Nanobody mutations against the yippee-like protein At4g27745

The target is Protein yippee-like At4g27745, from Streptophytina: MAQAIGPRLYSCCNCRNHVGLHDDIISKAFQGRTGRAFLFSHAMNIVVGPKEDRNLLTGLHTVADISCVDCNEPLGWKYERAYETSQKYKEGKFIFEKAKIVKEDW

The starting nanobody, numbered sequentially rather than by an antibody scheme: EVQLVESGGGLVQPGGSLTLSCAASGFTFSSYSFAWYRQAPGKKRELVAAIMSNLYTEYMDSVKGRFTISRDNAKNSVYLQMNSLRAEDTAVYYCARGRGKYFAIDSWGQGTLVTVSS

Here is the predicted structure of the unmutated complex.
Amino acid sequence: MAQAIGPRLYSCCNCRNHVGLHDDIISKAFQGRTGRAFLFSHAMNIVVGPKEDRNLLTGLHTVADISCVDCNEPLGWKYERAYETSQKYKEGKFIFEKAKIVKEDW
Amino acid sequence: EVQLVESGGGLVQPGGSLTLSCAASGFTFSSYSFAWYRQAPGKKRELVAAIMSNLYTEYMDSVKGRFTISRDNAKNSVYLQMNSLRAEDTAVYYCARGRGKYFAIDSWGQGTLVTVSS
Repeated sequence: MAQAIGPRLYSCCNCRNHVGLHDDIISKAFQGRTGRAFLFSHAMNIVVGPKEDRNLLTGLHTVADISCVDCNEPLGWKYERAYETSQKYKEGKFIFEKAKIVKEDW
Repeated sequence: EVQLVESGGGLVQPGGSLTLSCAASGFTFSSYSFAWYRQAPGKKRELVAAIMSNLYTEYMDSVKGRFTISRDNAKNSVYLQMNSLRAEDTAVYYCARGRGKYFAIDSWGQGTLVTVSS
């Protein structure tokens, strides 16, 4: 039986819409409300909510919640801006909470 | 009641060392992440170091290699080991906690003063 080679997808935990790629994970060393969270370079099929400035454990950031475009399930957040030099690598990147995504057929 | 109590501040000469402690009570310590912030007179508070519940750490560039953040879940305490202190490290140092969305800070300690002066 031939093995399929294709992108390793993550899906919304609620409706299974495709939201991200395993190969786009920058870091698994983040935490969210429900436990572990992963930093992704790209996201798909999500809605970015209003931007808000917040003091985080890692300094002042502008963040926006993200949710599934199909079912509105909260999935995580986007870092719109990071004001600390050490945190600039997060700008334009997406957090998916691990509990909010599932591996799609891999 | 949530409490974060910093201690260990004081006067120290350049090149010296101090250990700051943050004693935490009133919540499940191991489920939270923590940071040390500092505020010099007339300046905004700035991140110094953060330690997550999974033990991942972050440092501002100017303290890398000199400061070490750590936590002890058994003692409900967070520490900041500060070595090779410089005059620009003079500030009030604050312990902060957070978890959940964005790791937003939801509580601050009262602060402990560190003065680096010859």

All structures and effects on binding here are computed, and none has been tested experimentally.

The first mutant is I105E. The binder's Ile105, in CDR3, makes a backbone-to-backbone hydrogen bond with target Asn55 and rests against Leu56 and Leu57. Against the starting baseline, I105E is predicted to give a far poorer binder. No reliable bound structure emerges, but a charge beside two leucines is probably costly to bury.

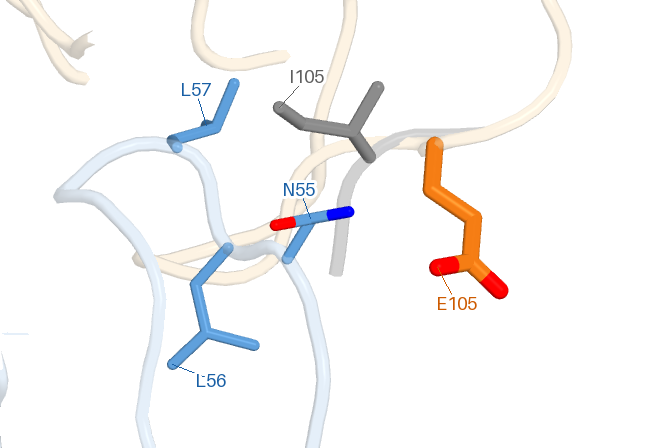
I105E overlaid on the baseline pose near target Asn55, Leu56 and Leu57, with the old side chain gray, the new one orange and target residues blue. Dashes in these pictures mark polar contacts in a single prediction; only those that persist from model to model count as bonds in the text.

S53R changes a CDR2 serine that grazes target Gln31. The predicted result is no net effect on binding. The arginine only brushes target Gln31 and Gly32, so it seems to add little, despite some new packing elsewhere. The serine stays.

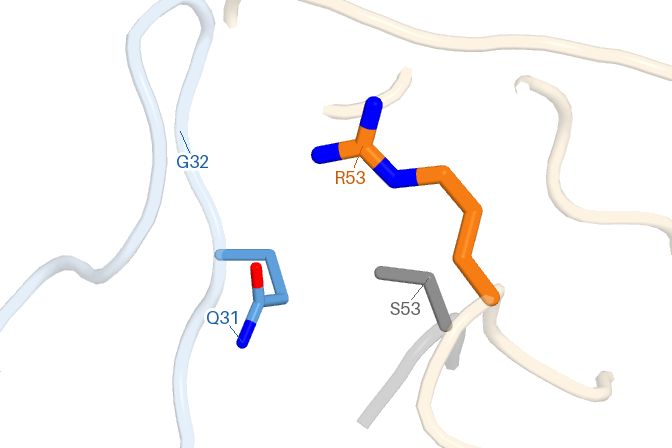
S53R beside target Gln31 and Gly32.

Y56F removes the hydroxyl from a CDR2 tyrosine lying against target Ala29. In sum, the prediction is a neutral change. Phenylalanine keeps that contact, suggesting that the hydroxyl contributes little, and the baseline is unchanged.

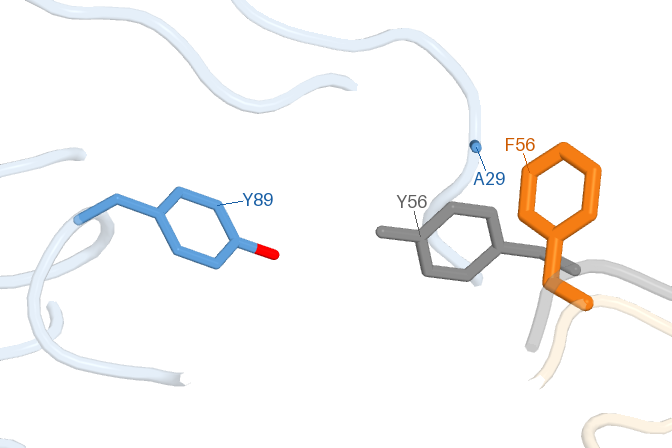
Y56F with target Ala29 and Tyr89.

A104E replaces a CDR3 alanine in marginal contact with target Asn55 and Leu56. Compared with the baseline, it is predicted to make a better binder. The glutamate lies against target Arg54 and Leu56 and forms a salt bridge with the arginine, which likely explains the gain. A104E is carried forward.

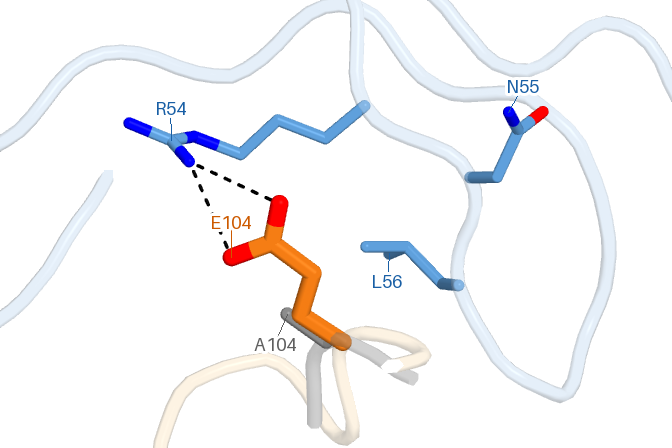
A104E with target Arg54, Asn55 and Leu56.

E104T swaps that salt-bridging glutamate for threonine. What follows is a predicted impairment of binding. Threonine only skims target Arg54, Asn55 and Leu56. Like alanine, it is short and uncharged, which supports the idea that reach and negative charge matter here. The glutamate stays.

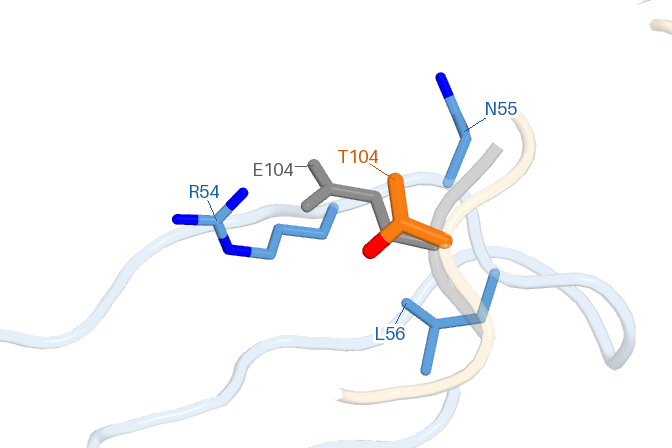
E104T with target Arg54, Asn55 and Leu56.

G98R puts arginine in place of a CDR3 glycine just within reach of target Leu57. The predicted verdict is a large setback, and the mutation is dropped. There is no dependable pose to inspect. Arginine may not fit, or the loop may need a backbone shape that glycine adopts more easily.

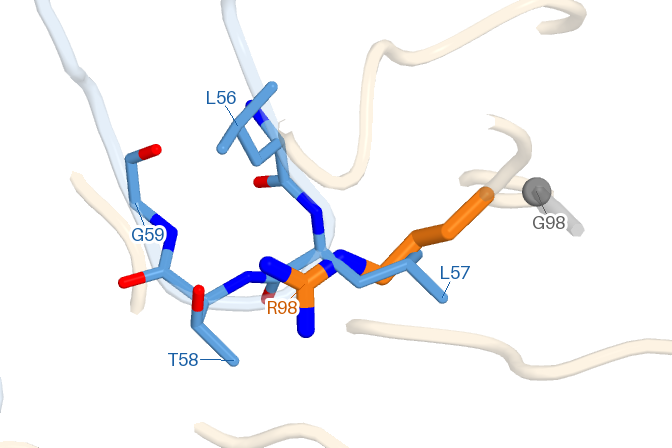
G98R overlaid on the baseline pose, with target Leu56, Leu57, Thr58 and Gly59.

Y102L alters a CDR3 tyrosine that sits against target Arg54, Leu56, Val63 and Trp77 and hydrogen-bonds to Asp65. Relative to the baseline, the mutant is expected to bind far more poorly and is set aside. It cannot be placed confidently on the target. Leucine is hydrophobic too, but presumably replaces neither the broad ring nor the hydroxyl.

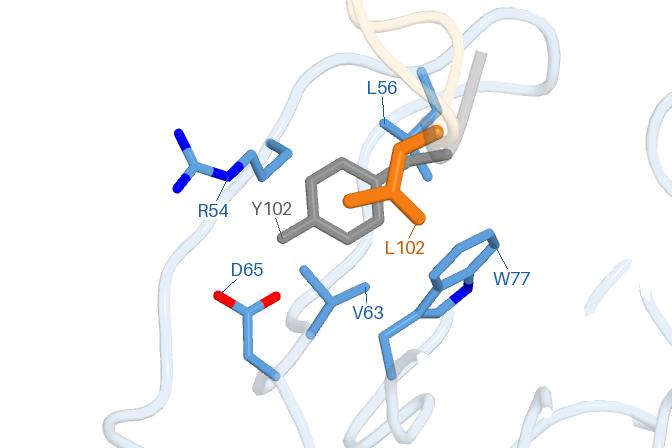
Y102L with target Arg54, Leu56, Val63, Asp65 and Trp77.

F103S removes a CDR3 ring that contacts target Gln31 and Leu57, at a position whose backbone also bonds to that of Leu57. Predicted binding is severely impaired. The backbone bond survives, but the pose shifts. Binder Ser33 and Tyr37 pick up contacts, while binder Ala35 loses target Leu57 and binder Lys101 loses its salt bridge to target Asp65 and its packing against Trp77. The ring probably helps seat the whole nanobody, and it stays.

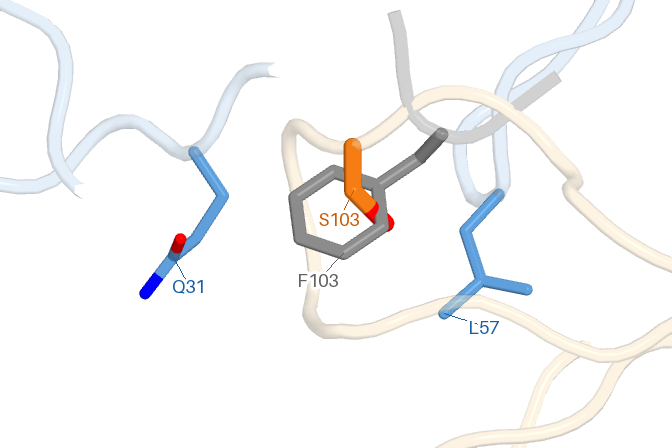
F103S with target Gln31 and Leu57.

S33G trims away a CDR1 side chain that lightly touches target Leu57. Overall, this is a predicted improvement. Glycine's own contact is equally slight, but binder Ala50 now packs against that leucine. Removing the serine may let the surfaces settle closer, though the contacts do not establish this. S33G joins the baseline.

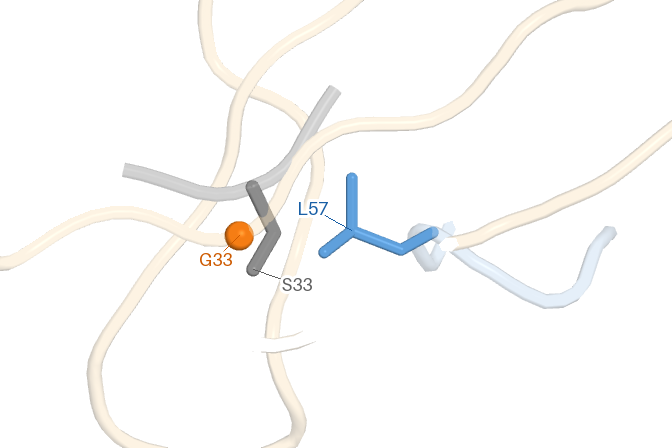
S33G beside target Leu57.

Y56R returns to the CDR2 tyrosine, which in this baseline only grazes target Tyr89. The mutant is predicted to be a better binder than the baseline. Arginine hydrogen-bonds to the backbone of target Ala29 and lies along Ala29 and Phe30. Binder Asn54 gains hydrogen bonds to target Ala29 and Gln31, and binder Tyr37 gains one to target Leu57, although binder Ile105 loses some packing. A long hydrogen-bond donor seems to secure CDR2 against this target loop. Y56R is kept.

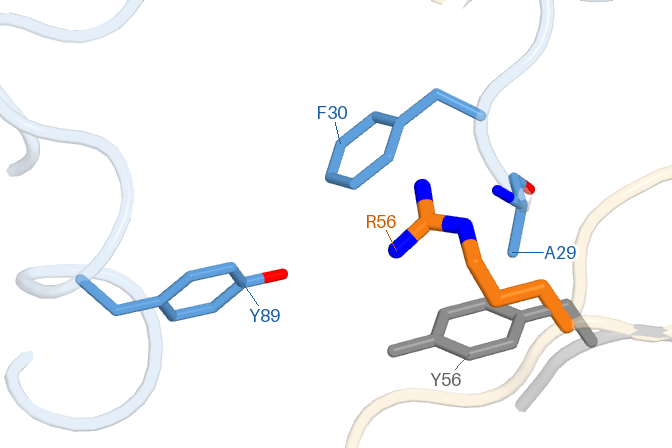
Y56R with target Ala29, Phe30 and Tyr89.

A96V enlarges a CDR3 alanine at the fringe of target Leu57. No net effect on binding is predicted. Valine still scarcely reaches the leucine, and extra packing by binder Tyr37 and Ile105 brings no evident benefit. The alanine remains.

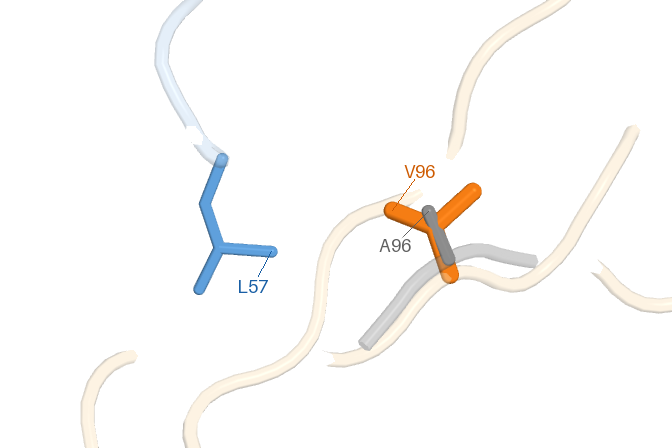
A96V beside target Leu57.

N54D changes the CDR2 asparagine that bonds to the backbone of target Ala29, leans on Gln31 and also bonds to it through its own backbone. The prediction amounts to a setback. Aspartate holds no steady target contact, and binder Arg56 comes off target Phe30 as other contacts rearrange. Although similar in shape, aspartate lacks the amide hydrogen-bond donor, which is the likely problem. The asparagine stays.

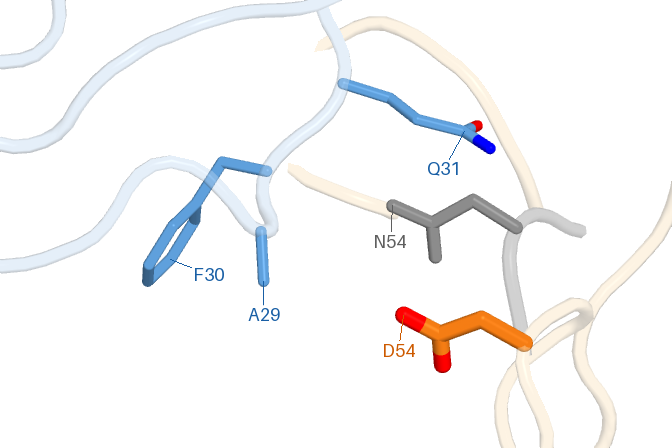
N54D with target Ala29, Phe30 and Gln31.

I105Y revisits the CDR3 isoleucine that pairs with the backbone of target Asn55 and touches Leu56 and Leu57. Against the baseline, it is predicted to leave a much poorer binder and is discarded. No convincing pose is found. Taken with I105E, this suggests a snug hydrophobic site that tolerates neither charge nor a bulky ring.

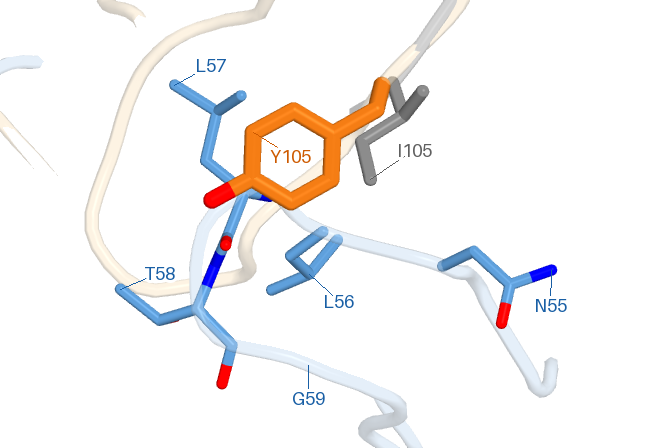
I105Y overlaid on the baseline pose, with target Asn55 through Gly59.

Y102L is now tested in the baseline that includes S33G+Y56R, where the tyrosine still contacts target Arg54, Leu56, Val63, Asp65 and Trp77. A large loss of predicted binding follows, again without a trustworthy pose. The gains elsewhere apparently cannot make up for this tyrosine, which is retained.

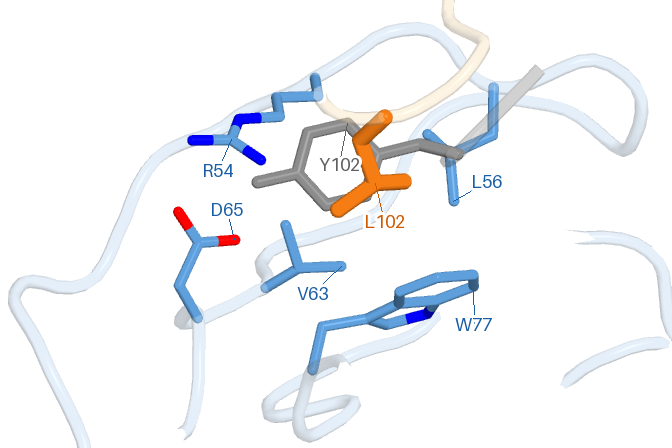
Y102L in the later baseline, with target Arg54, Leu56, Val63, Asp65 and Trp77.

M52F replaces a CDR2 methionine resting on target Leu57. The computed result is an improvement. Phenylalanine covers both target Leu57 and Thr58, and the binder's framework Tyr37 now packs against the same leucine. A broad, rigid ring probably fits this loop more fully than a flexible chain. M52F enters the baseline.

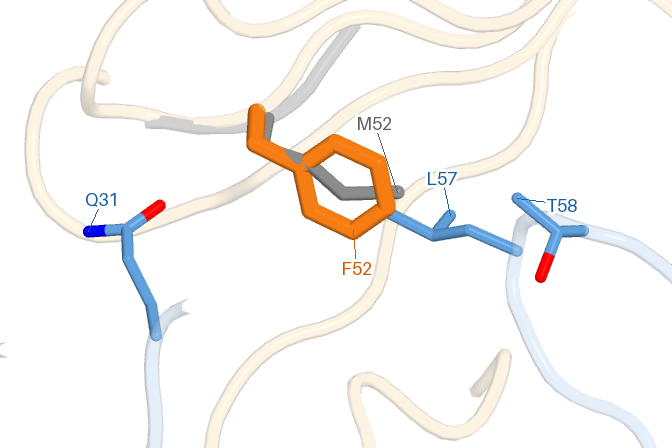
M52F with target Gln31, Leu57 and Thr58.

R56M exchanges the CDR2 arginine that bonds to the backbone of target Ala29 and contacts Ala29 and Phe30. Next to the baseline, this is predicted to be a poorer binder. Methionine keeps only the packing against target Ala29, much as phenylalanine did, so a long side chain alone seems insufficient without arginine's hydrogen-bonding tip. The arginine stays.

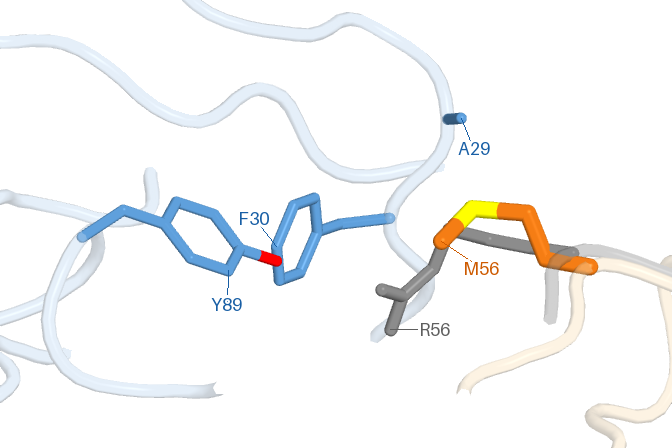
R56M with target Ala29, Phe30 and Tyr89.

K101Y changes a CDR3 lysine that forms a salt bridge with target Asp65 and lies against Trp77. Predicted binding suffers. Tyrosine touches target Arg33, Asp65 and Trp77 and bonds to the backbone of Gly76, but these contacts apparently do not repay the lost charge pair. The lysine is kept.

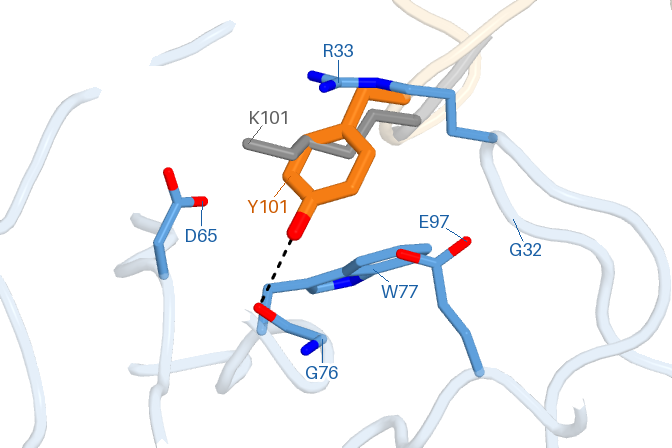
K101Y with target residues including Arg33, Asp65, Gly76 and Trp77.

The best design of the series carries S33G+M52F+Y56R+A104E, has a confidently modeled interface and is predicted to bind far better than the start: EVQLVESGGGLVQPGGSLTLSCAASGFTFSSYGFAWYRQAPGKKRELVAAIFSNLRTEYMDSVKGRFTISRDNAKNSVYLQMNSLRAEDTAVYYCARGRGKYFEIDSWGQGTLVTVSS

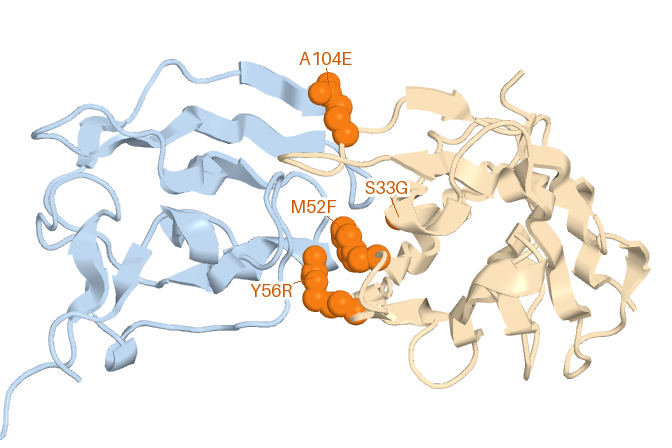
The final complex, with the target pale blue, the binder pale orange and side chains that differ from the start as orange spheres.

The predictions favor a binder that surrounds target Leu56, Leu57 and Thr58 with well-fitted hydrophobic groups. On the binder, that means aromatic rings at 52 and 103 and isoleucine at 105, supported by Ala35, Tyr37 and Leu47, with glycine preferred at 33 and 98. Binder Tyr102 supplies both a ring for the patch around target Val63 and Trp77 and a hydrogen bond to Asp65.

Around that core, they favor matched polar groups: binder Lys101 opposite target Asp65, binder Glu104 opposite target Arg54, and the binder's donors Asn54 and Arg56 facing the backbone of target Ala29. The binder changes they most strongly disfavor are glutamate or tyrosine at 105, arginine at 98 and loss of the ring at 102 or 103. Giving up either salt bridge or either CDR2 donor carries a smaller but clear predicted cost.